# A nanobody interface with CcgAII

The target is the CcgAII protein of Enterobacterales, and the sequence used here may represent a single domain of it.

Target sequence: MCEYHDYEIINKYRNIFSELSKTEQSRCGCVYEMYQRNLSTAIDGYLSELTQEDKRKVIQLARAEFDYISPEEITEAIRQNQEDGYCSHGLDPNCCPLGCGDI

The binder is a nanobody (VHH), with the starting sequence: QVQLVESGGGLVQAGGSLRLSCAASGITFPLHQMGWYRQAPGKERELVAGIGRAGTTKYYADSVKGRFTISRDNAKNTVYLQMNSLKPEDTAVYYCAAKRKILRPFDYWGQGTQVTVSS

Predicted starting complex, target first:
Amino acid sequence: MCEYHDYEIINKYRNIFSELSKTEQSRCGCVYEMYQRNLSTAIDGYLSELTQEDKRKVIQLARAEFDYISPEEITEAIRQNQEDGYCSHGLDPNCCPLGCGDI
Amino acid sequence: QVQLVESGGGLVQAGGSLRLSCAASGITFPLHQMGWYRQAPGKERELVAGIGRAGTTKYYADSVKGRFTISRDNAKNTVYLQMNSLKPEDTAVYYCAAKRKILRPFDYWGQGTQVTVSS
Repeated sequence: MCEYHDYEIINKYRNIFSELSKTEQSRCGCVYEMYQRNLSTAIDGYLSELTQEDKRKVIQLARAEFDYISPEEITEAIRQNQEDGYCSHGLDPNCCPLGCGDI
Repeated sequence: QVQLVESGGGLVQAGGSLRLSCAASGITFPLHQMGWYRQAPGKERELVAGIGRAGTTKYYADSVKGRFTISRDNAKNTVYLQMNSLKPEDTAVYYCAAKRKILRPFDYWGQGTQVTVSS
């Protein structure tokens, strides 16, 4: 089940993540960074259902084709943004179109 | 030396099409997310479309969805915006932008190209 299973798993999740990308695009409005964050969070939901071997392969797909960022990377980016005076979306809090004073 | 150079703007009648290009130099282009912004007179600059590093994830503002298509060619260090079914409200200066750091503002900006859509 090696290369054939890998092909099936990768194609399955490529299709799933492509549909997620369309869904999150329709929900985000005007901020690309929120789209990327929301898409990555939606992807995390599918990673939890996988074996560790399949999860590793699907993470590689997500990083390569969907700009996936892990929860740990998001947390670190938010921390760095706060140190540098940006909101959690990477914008000036006074100019964030989402009304960010918080994240 | 980082440069983002837009081209392809101009005057077009409503219903027409334009294709914008943005040639990048001085960055490791395949490692950057790219975007197109626009700013109409008296309005704030707004994101029009964004595209991930591999070119598979794309984001569009609701006002252009179905009419505009963003794409990129990493071998040519170029990002494109195909604009179809243009409307007078699409009139603006269009800016190319690039960023590498996640959840951060776009770092690099082009000088902009004027798009004018007449009735």

Residues are numbered sequentially along each chain, not by an antibody scheme. The site on the target combines helical residues, including Tyr32, Gln36, Phe66, Asn81 and Asp84, with loop residues such as Cys30, Asp67 and Ile69. All structures and binding effects described here are computed, and none has been measured. Each variant is built on the current lead, the best design so far, and compared with it.

## CDR2 and the centre of CDR3

With T57G, predicted binding probably suffers. The binder's Thr57, in CDR2, rests against target Tyr35 and Phe66, whereas the glycine variant cannot be placed reliably on the target. Removing the side chain may cost both packing and backbone rigidity. The starting design remains the current lead.

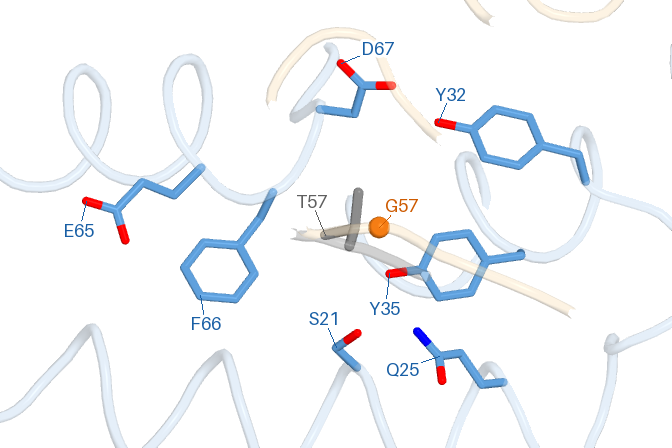
T57G near target Tyr35 and Phe66, with the old side chain in gray, the new residue in orange and target residues in blue. Only one of the repeated predictions is pictured each time, with dashes for its possible hydrogen bonds; only those that persist from model to model count as bonds in the text.

Binding is next evaluated for I51T+I102P, a pair predicted to help. Binder position 51 only grazes target Tyr32 before and after. In CDR3, Ile102 lies against target Ile69, Glu73 and Ala77, of which proline keeps just Ile69. The binder's Arg104 also shifts its packing from target Asp84 and Tyr86 to Gln80. Proline may stiffen the loop usefully, but this comparison cannot divide the credit. Both edits are carried forward.

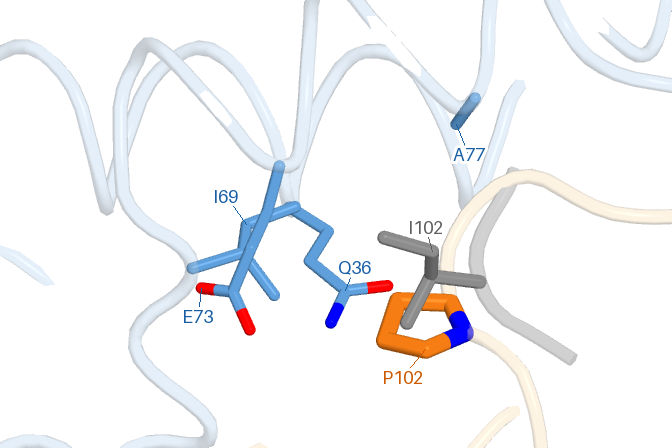
I102P with target Gln36, Ile69, Glu73 and Ala77.

Predicted binding with L103M improves. Like leucine, methionine contacts target Arg37, Ile69 and Ile74 and forms a backbone hydrogen bond to Asn81. It gives up target Glu33 and Ala77, but reaches Ile78 and adds a backbone hydrogen bond to Gln36, which the binder's Lys99 now bonds as well. The longer, unbranched side chain plausibly fits this largely nonpolar patch better. This variant becomes the current lead.

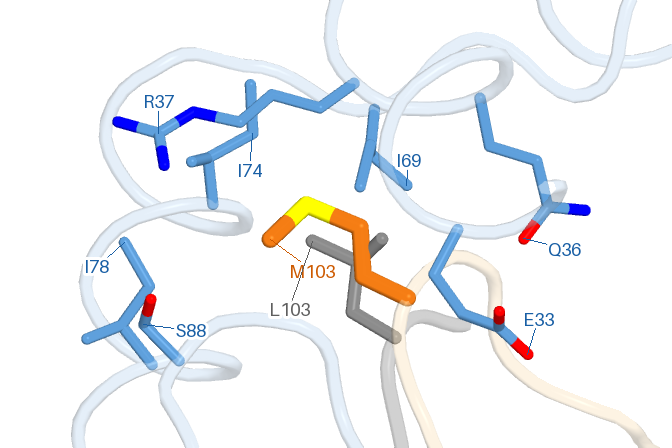
L103M among target Gln36, Arg37, Ile69, Ile74 and Ile78.

## Around target Tyr32 and Asp67

The F106L substitution reduces predicted affinity for the target. Phe106 in CDR3 sits against target Tyr32, while leucine finds no lasting partner. The hydrogen bonds from binder Lys99 and Met103 to target Gln36 also disappear, suggesting that the ring helps position the whole loop.

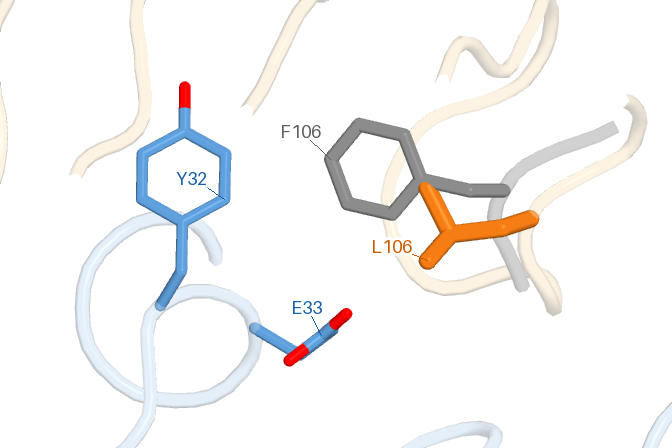
F106L beside target Tyr32 and Glu33.

In the case of P102M, modelled binding suffers greatly. In the current lead, Pro102 touches target Gln36, Asp67 and Ile69. Methionine retains the latter two but loses target Gln36, as does the binder's Lys99. A flexible side chain apparently cannot replace the backbone constraint of proline.

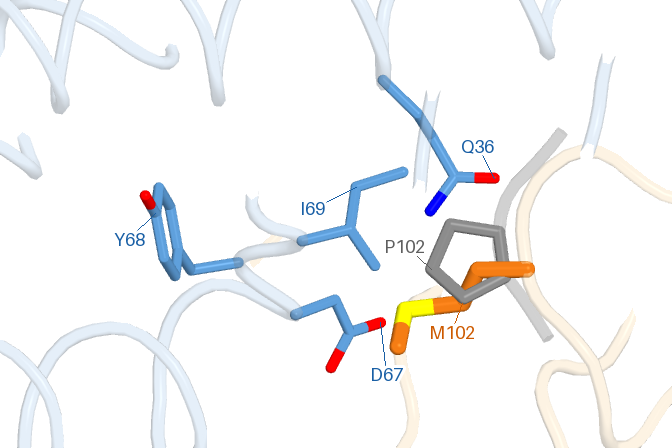
P102M with target Gln36, Asp67, Tyr68 and Ile69.

Binding is computed for R53F, which hurts it severely. Arg53 in CDR2 forms a salt bridge and a backbone hydrogen bond with target Asp67, and also bonds to the backbone of target Arg63. The variant has no dependable binding mode, probably because phenylalanine offers neither a charge nor a hydrogen-bonding side chain to this acidic spot.

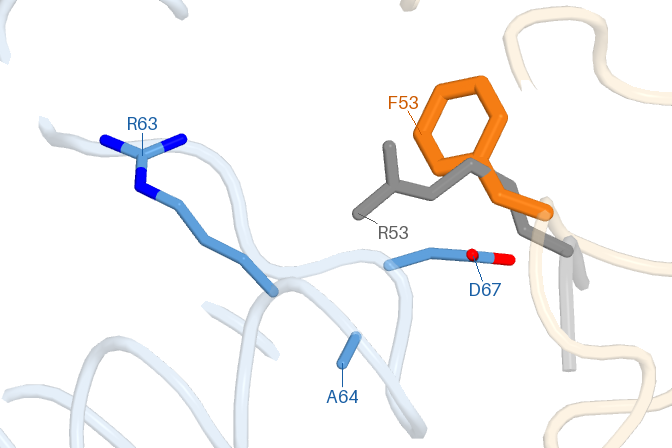
R53F near target Arg63, Ala64 and Asp67.

Predicted binding with F106Y worsens sharply. Tyrosine adds only a hydroxyl, yet the ring leaves target Tyr32 and merely brushes Glu33. Farther away, the salt bridge from binder Arg53 to target Asp67 is lost. Together with the leucine result, this suggests that position 106 needs a ring without a polar tip, and Phe106 stays.

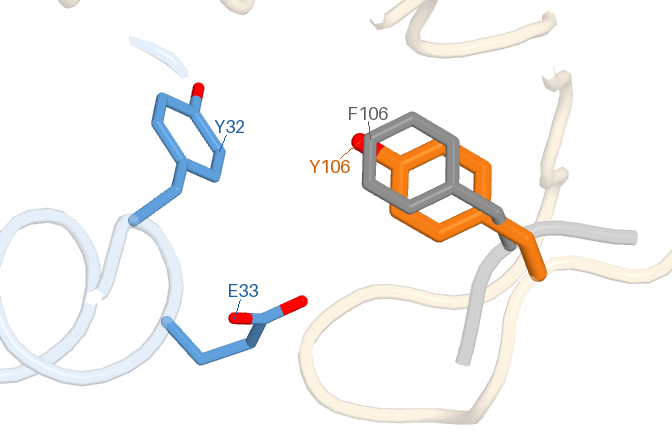
F106Y beside target Tyr32 and Glu33.

## The CDR2 face

The T57K substitution greatly reduces predicted affinity. Threonine contacts target Phe66 in the current lead, and with lysine no credible complex emerges. Since glycine also seems unfavorable, a compact, uncharged side chain may best suit this aromatic neighbour.

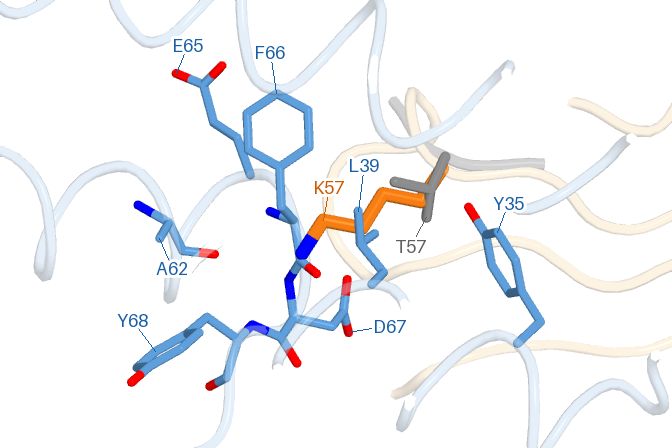
T57K laid onto the earlier design's pose, near target Tyr35, Glu65 and Phe66.

With Y59V, computed binding suffers heavily. The binder's Tyr59 spreads across target Gln25, Cys30, Val31, Tyr32 and Tyr35 and hydrogen-bonds to the Cys30 backbone. Valine keeps only target Tyr32, and is presumably too small to cover this broad surface.

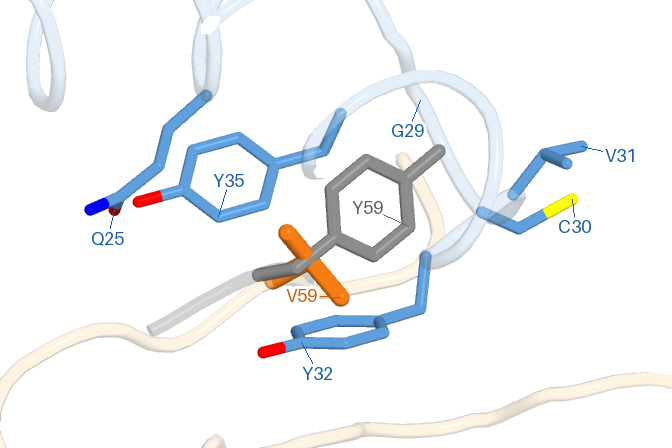
Y59V with target Gln25, Cys30, Val31, Tyr32 and Tyr35.

Binding is evaluated for G52N, which is predicted to hurt it badly. The binder's Gly52 only skims target Tyr32 and Asp67, while asparagine presses against both and hydrogen-bonds to Asp67. However, binder Gln33 loses its bond to target Gln36, and framework Leu47 loses target Tyr32. The added bulk may displace its neighbours, showing how local gains can accompany a poorer interface.

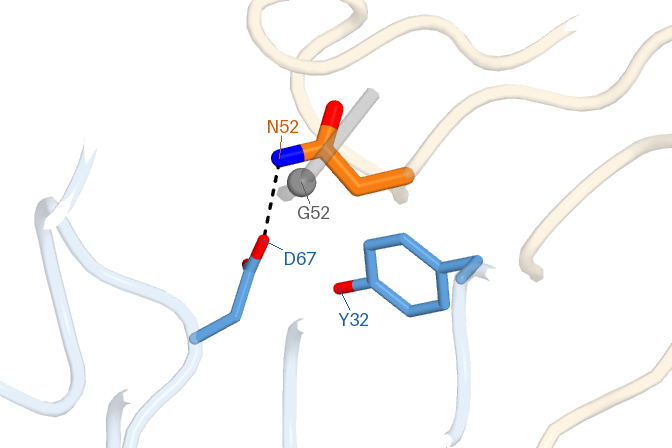
G52N with target Tyr32 and Asp67.

Modelled binding with Y59T worsens markedly. Threonine preserves the hydrogen bond to the target's Cys30 backbone and still contacts Cys30 and Tyr32, but it loses Gln25, Val31 and Tyr35, and the nanobody shifts position. As with valine, the likely shortfall is the area that the tyrosine ring covers. None of these CDR2 edits is kept.

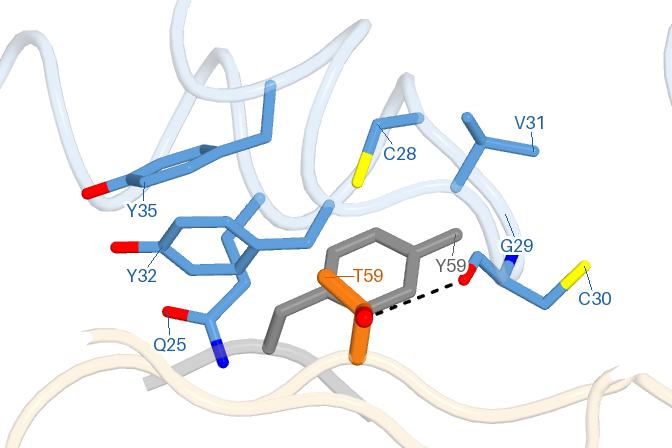
Y59T with target Gln25, Cys30, Val31, Tyr32 and Tyr35.

## CDR3 along the target's Asn81 helix

The K101R substitution is roughly neutral for predicted affinity. Lys101 in CDR3 makes only glancing contact with target Gln80, and arginine makes none that persists. Exchanging positive residues at the rim seems to matter little, and the current lead keeps lysine.

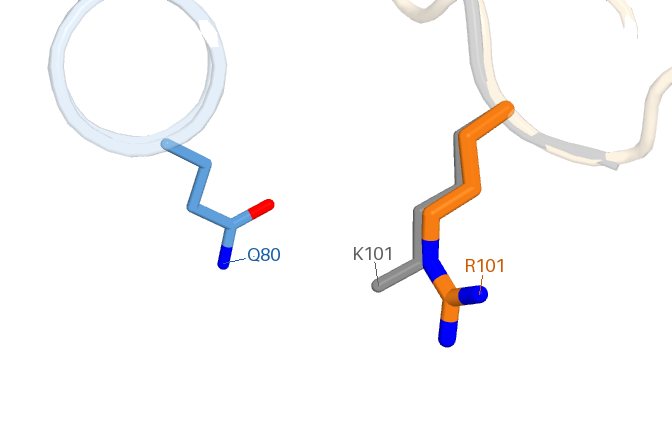
K101R near target Gln80.

In the case of R104K, predicted binding suffers greatly. Lysine preserves arginine's hydrogen bond to target Asn81 and its salt bridge with Asp84. It loses the packing against target Ala77 and Gln80, along with the bond to the Gln80 backbone. Charge alone therefore appears insufficient: arginine's flat guanidinium group offers more surface and more hydrogen-bond donors.

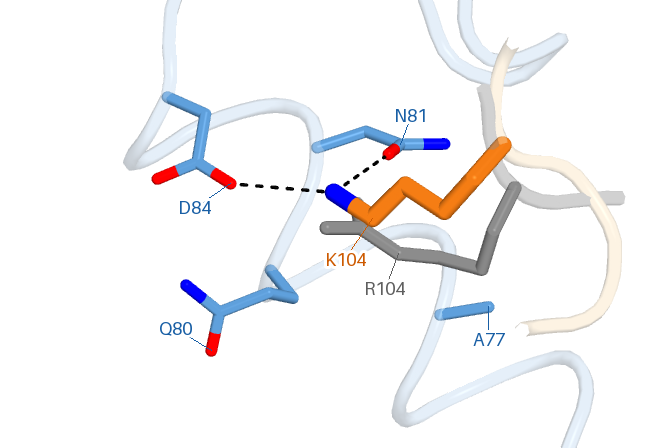
R104K with target Ala77, Gln80, Asn81 and Asp84.

Binding is modelled for P102R+R104K, which hurts it severely. The pair replaces both the proline beside target Ile69 and the arginine on the helix, and no trustworthy arrangement results. Because R104K is already very damaging alone, the effect of P102R cannot be separated. Neither edit is retained.

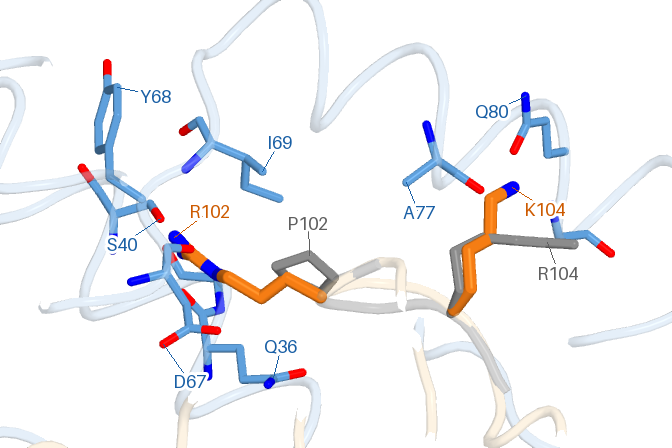
P102R+R104K laid onto the earlier design's pose, with target Gln36, Asp67, Ile69, Gln80 and Asn81.

## Where the loops meet target Gln36 and Asp67

Predicted binding with G52D worsens drastically. Glycine lies close to target Tyr32 and Asp67, and the aspartate variant finds no well-defined position. Repulsion from target Asp67 may contribute, but neutral asparagine also fares badly, so lack of room is the simpler shared explanation.

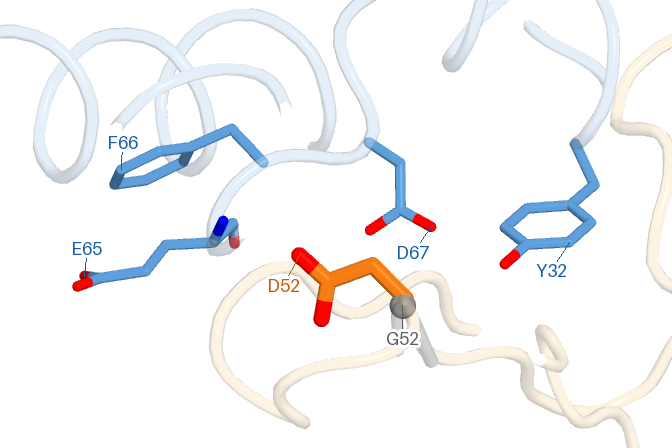
G52D laid onto the earlier design's pose, near target Tyr32, Glu65, Phe66 and Asp67.

The P102I substitution strongly reduces expected affinity. It restores the starting residue while leaving Thr51 and Met103 in the binder, and proline's contacts with target Gln36, Asp67 and Ile69 give way to an uncertain complex. This isolates proline as important in the current lead, perhaps through loop shape, though it leaves the contribution of I51T unknown.

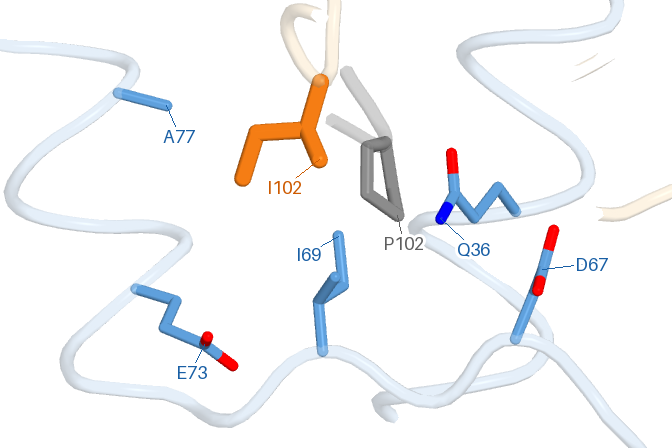
P102I with target Gln36, Asp67, Ile69, Glu73 and Ala77.

With Q33L, predicted binding improves. Gln33 in CDR1 hydrogen-bonds to target Gln36 and leans on Asp67, and leucine keeps only the Asp67 contact. Elsewhere, binder Met103 gains target Ala77, while binder Arg53 loses its bond to the target's Arg63 backbone. These contacts do not readily explain the gain. The edit is carried forward.

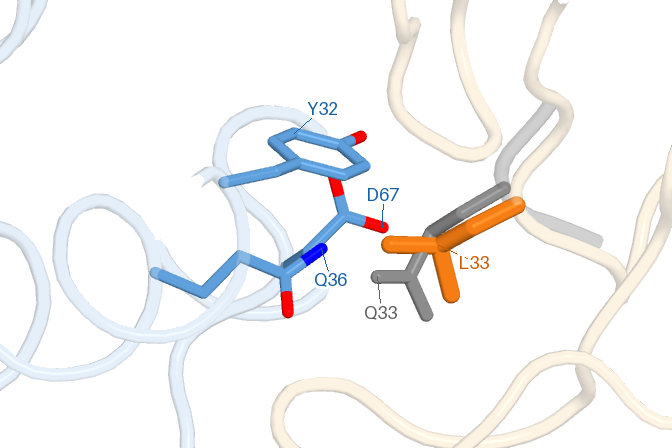
Q33L with target Tyr32, Gln36 and Asp67.

## The whole interface

The best design overall carries Q33L+I51T+I102P+L103M. It is predicted to bind far better than the starting nanobody, and its interface is modelled with confidence.

Final sequence: QVQLVESGGGLVQAGGSLRLSCAASGITFPLHLMGWYRQAPGKERELVAGTGRAGTTKYYADSVKGRFTISRDNAKNTVYLQMNSLKPEDTAVYYCAAKRKPMRPFDYWGQGTQVTVSS

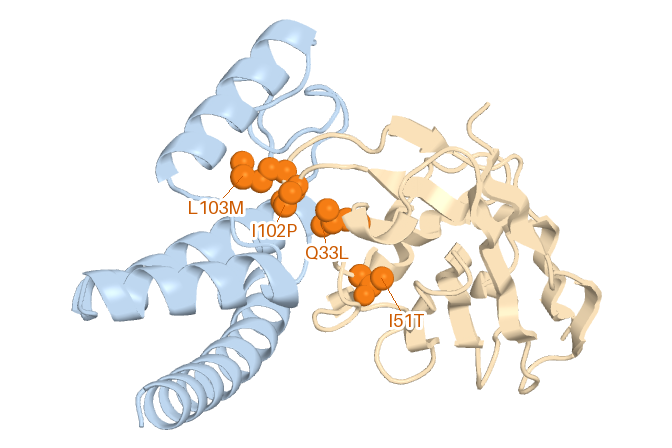
The final complex, with the target in pale blue, the binder in pale orange and side chains that differ from the start as orange spheres.

In CDR3, the predictions favor a rigid proline at 102, a flexible, nonpolar methionine at 103 against target Ile69, Ile74 and Ile78, and arginine at 104 to meet target Gln80, Asn81 and Asp84. Phenylalanine at 106 suits target Tyr32. In CDR2, they favor glycine at 52, a positive arginine at 53 opposite target Asp67, a compact threonine at 57 and a broad tyrosine ring at 59. In CDR1, leucine is preferred to glutamine at 33.

The same predictions argue against adding a side chain at binder position 52, shrinking the residue at 59, removing the charge at 53 or replacing the proline at 102. Even conservative exchanges are costly at 104 and 106, whereas position 101, at the rim, accepts either lysine or arginine.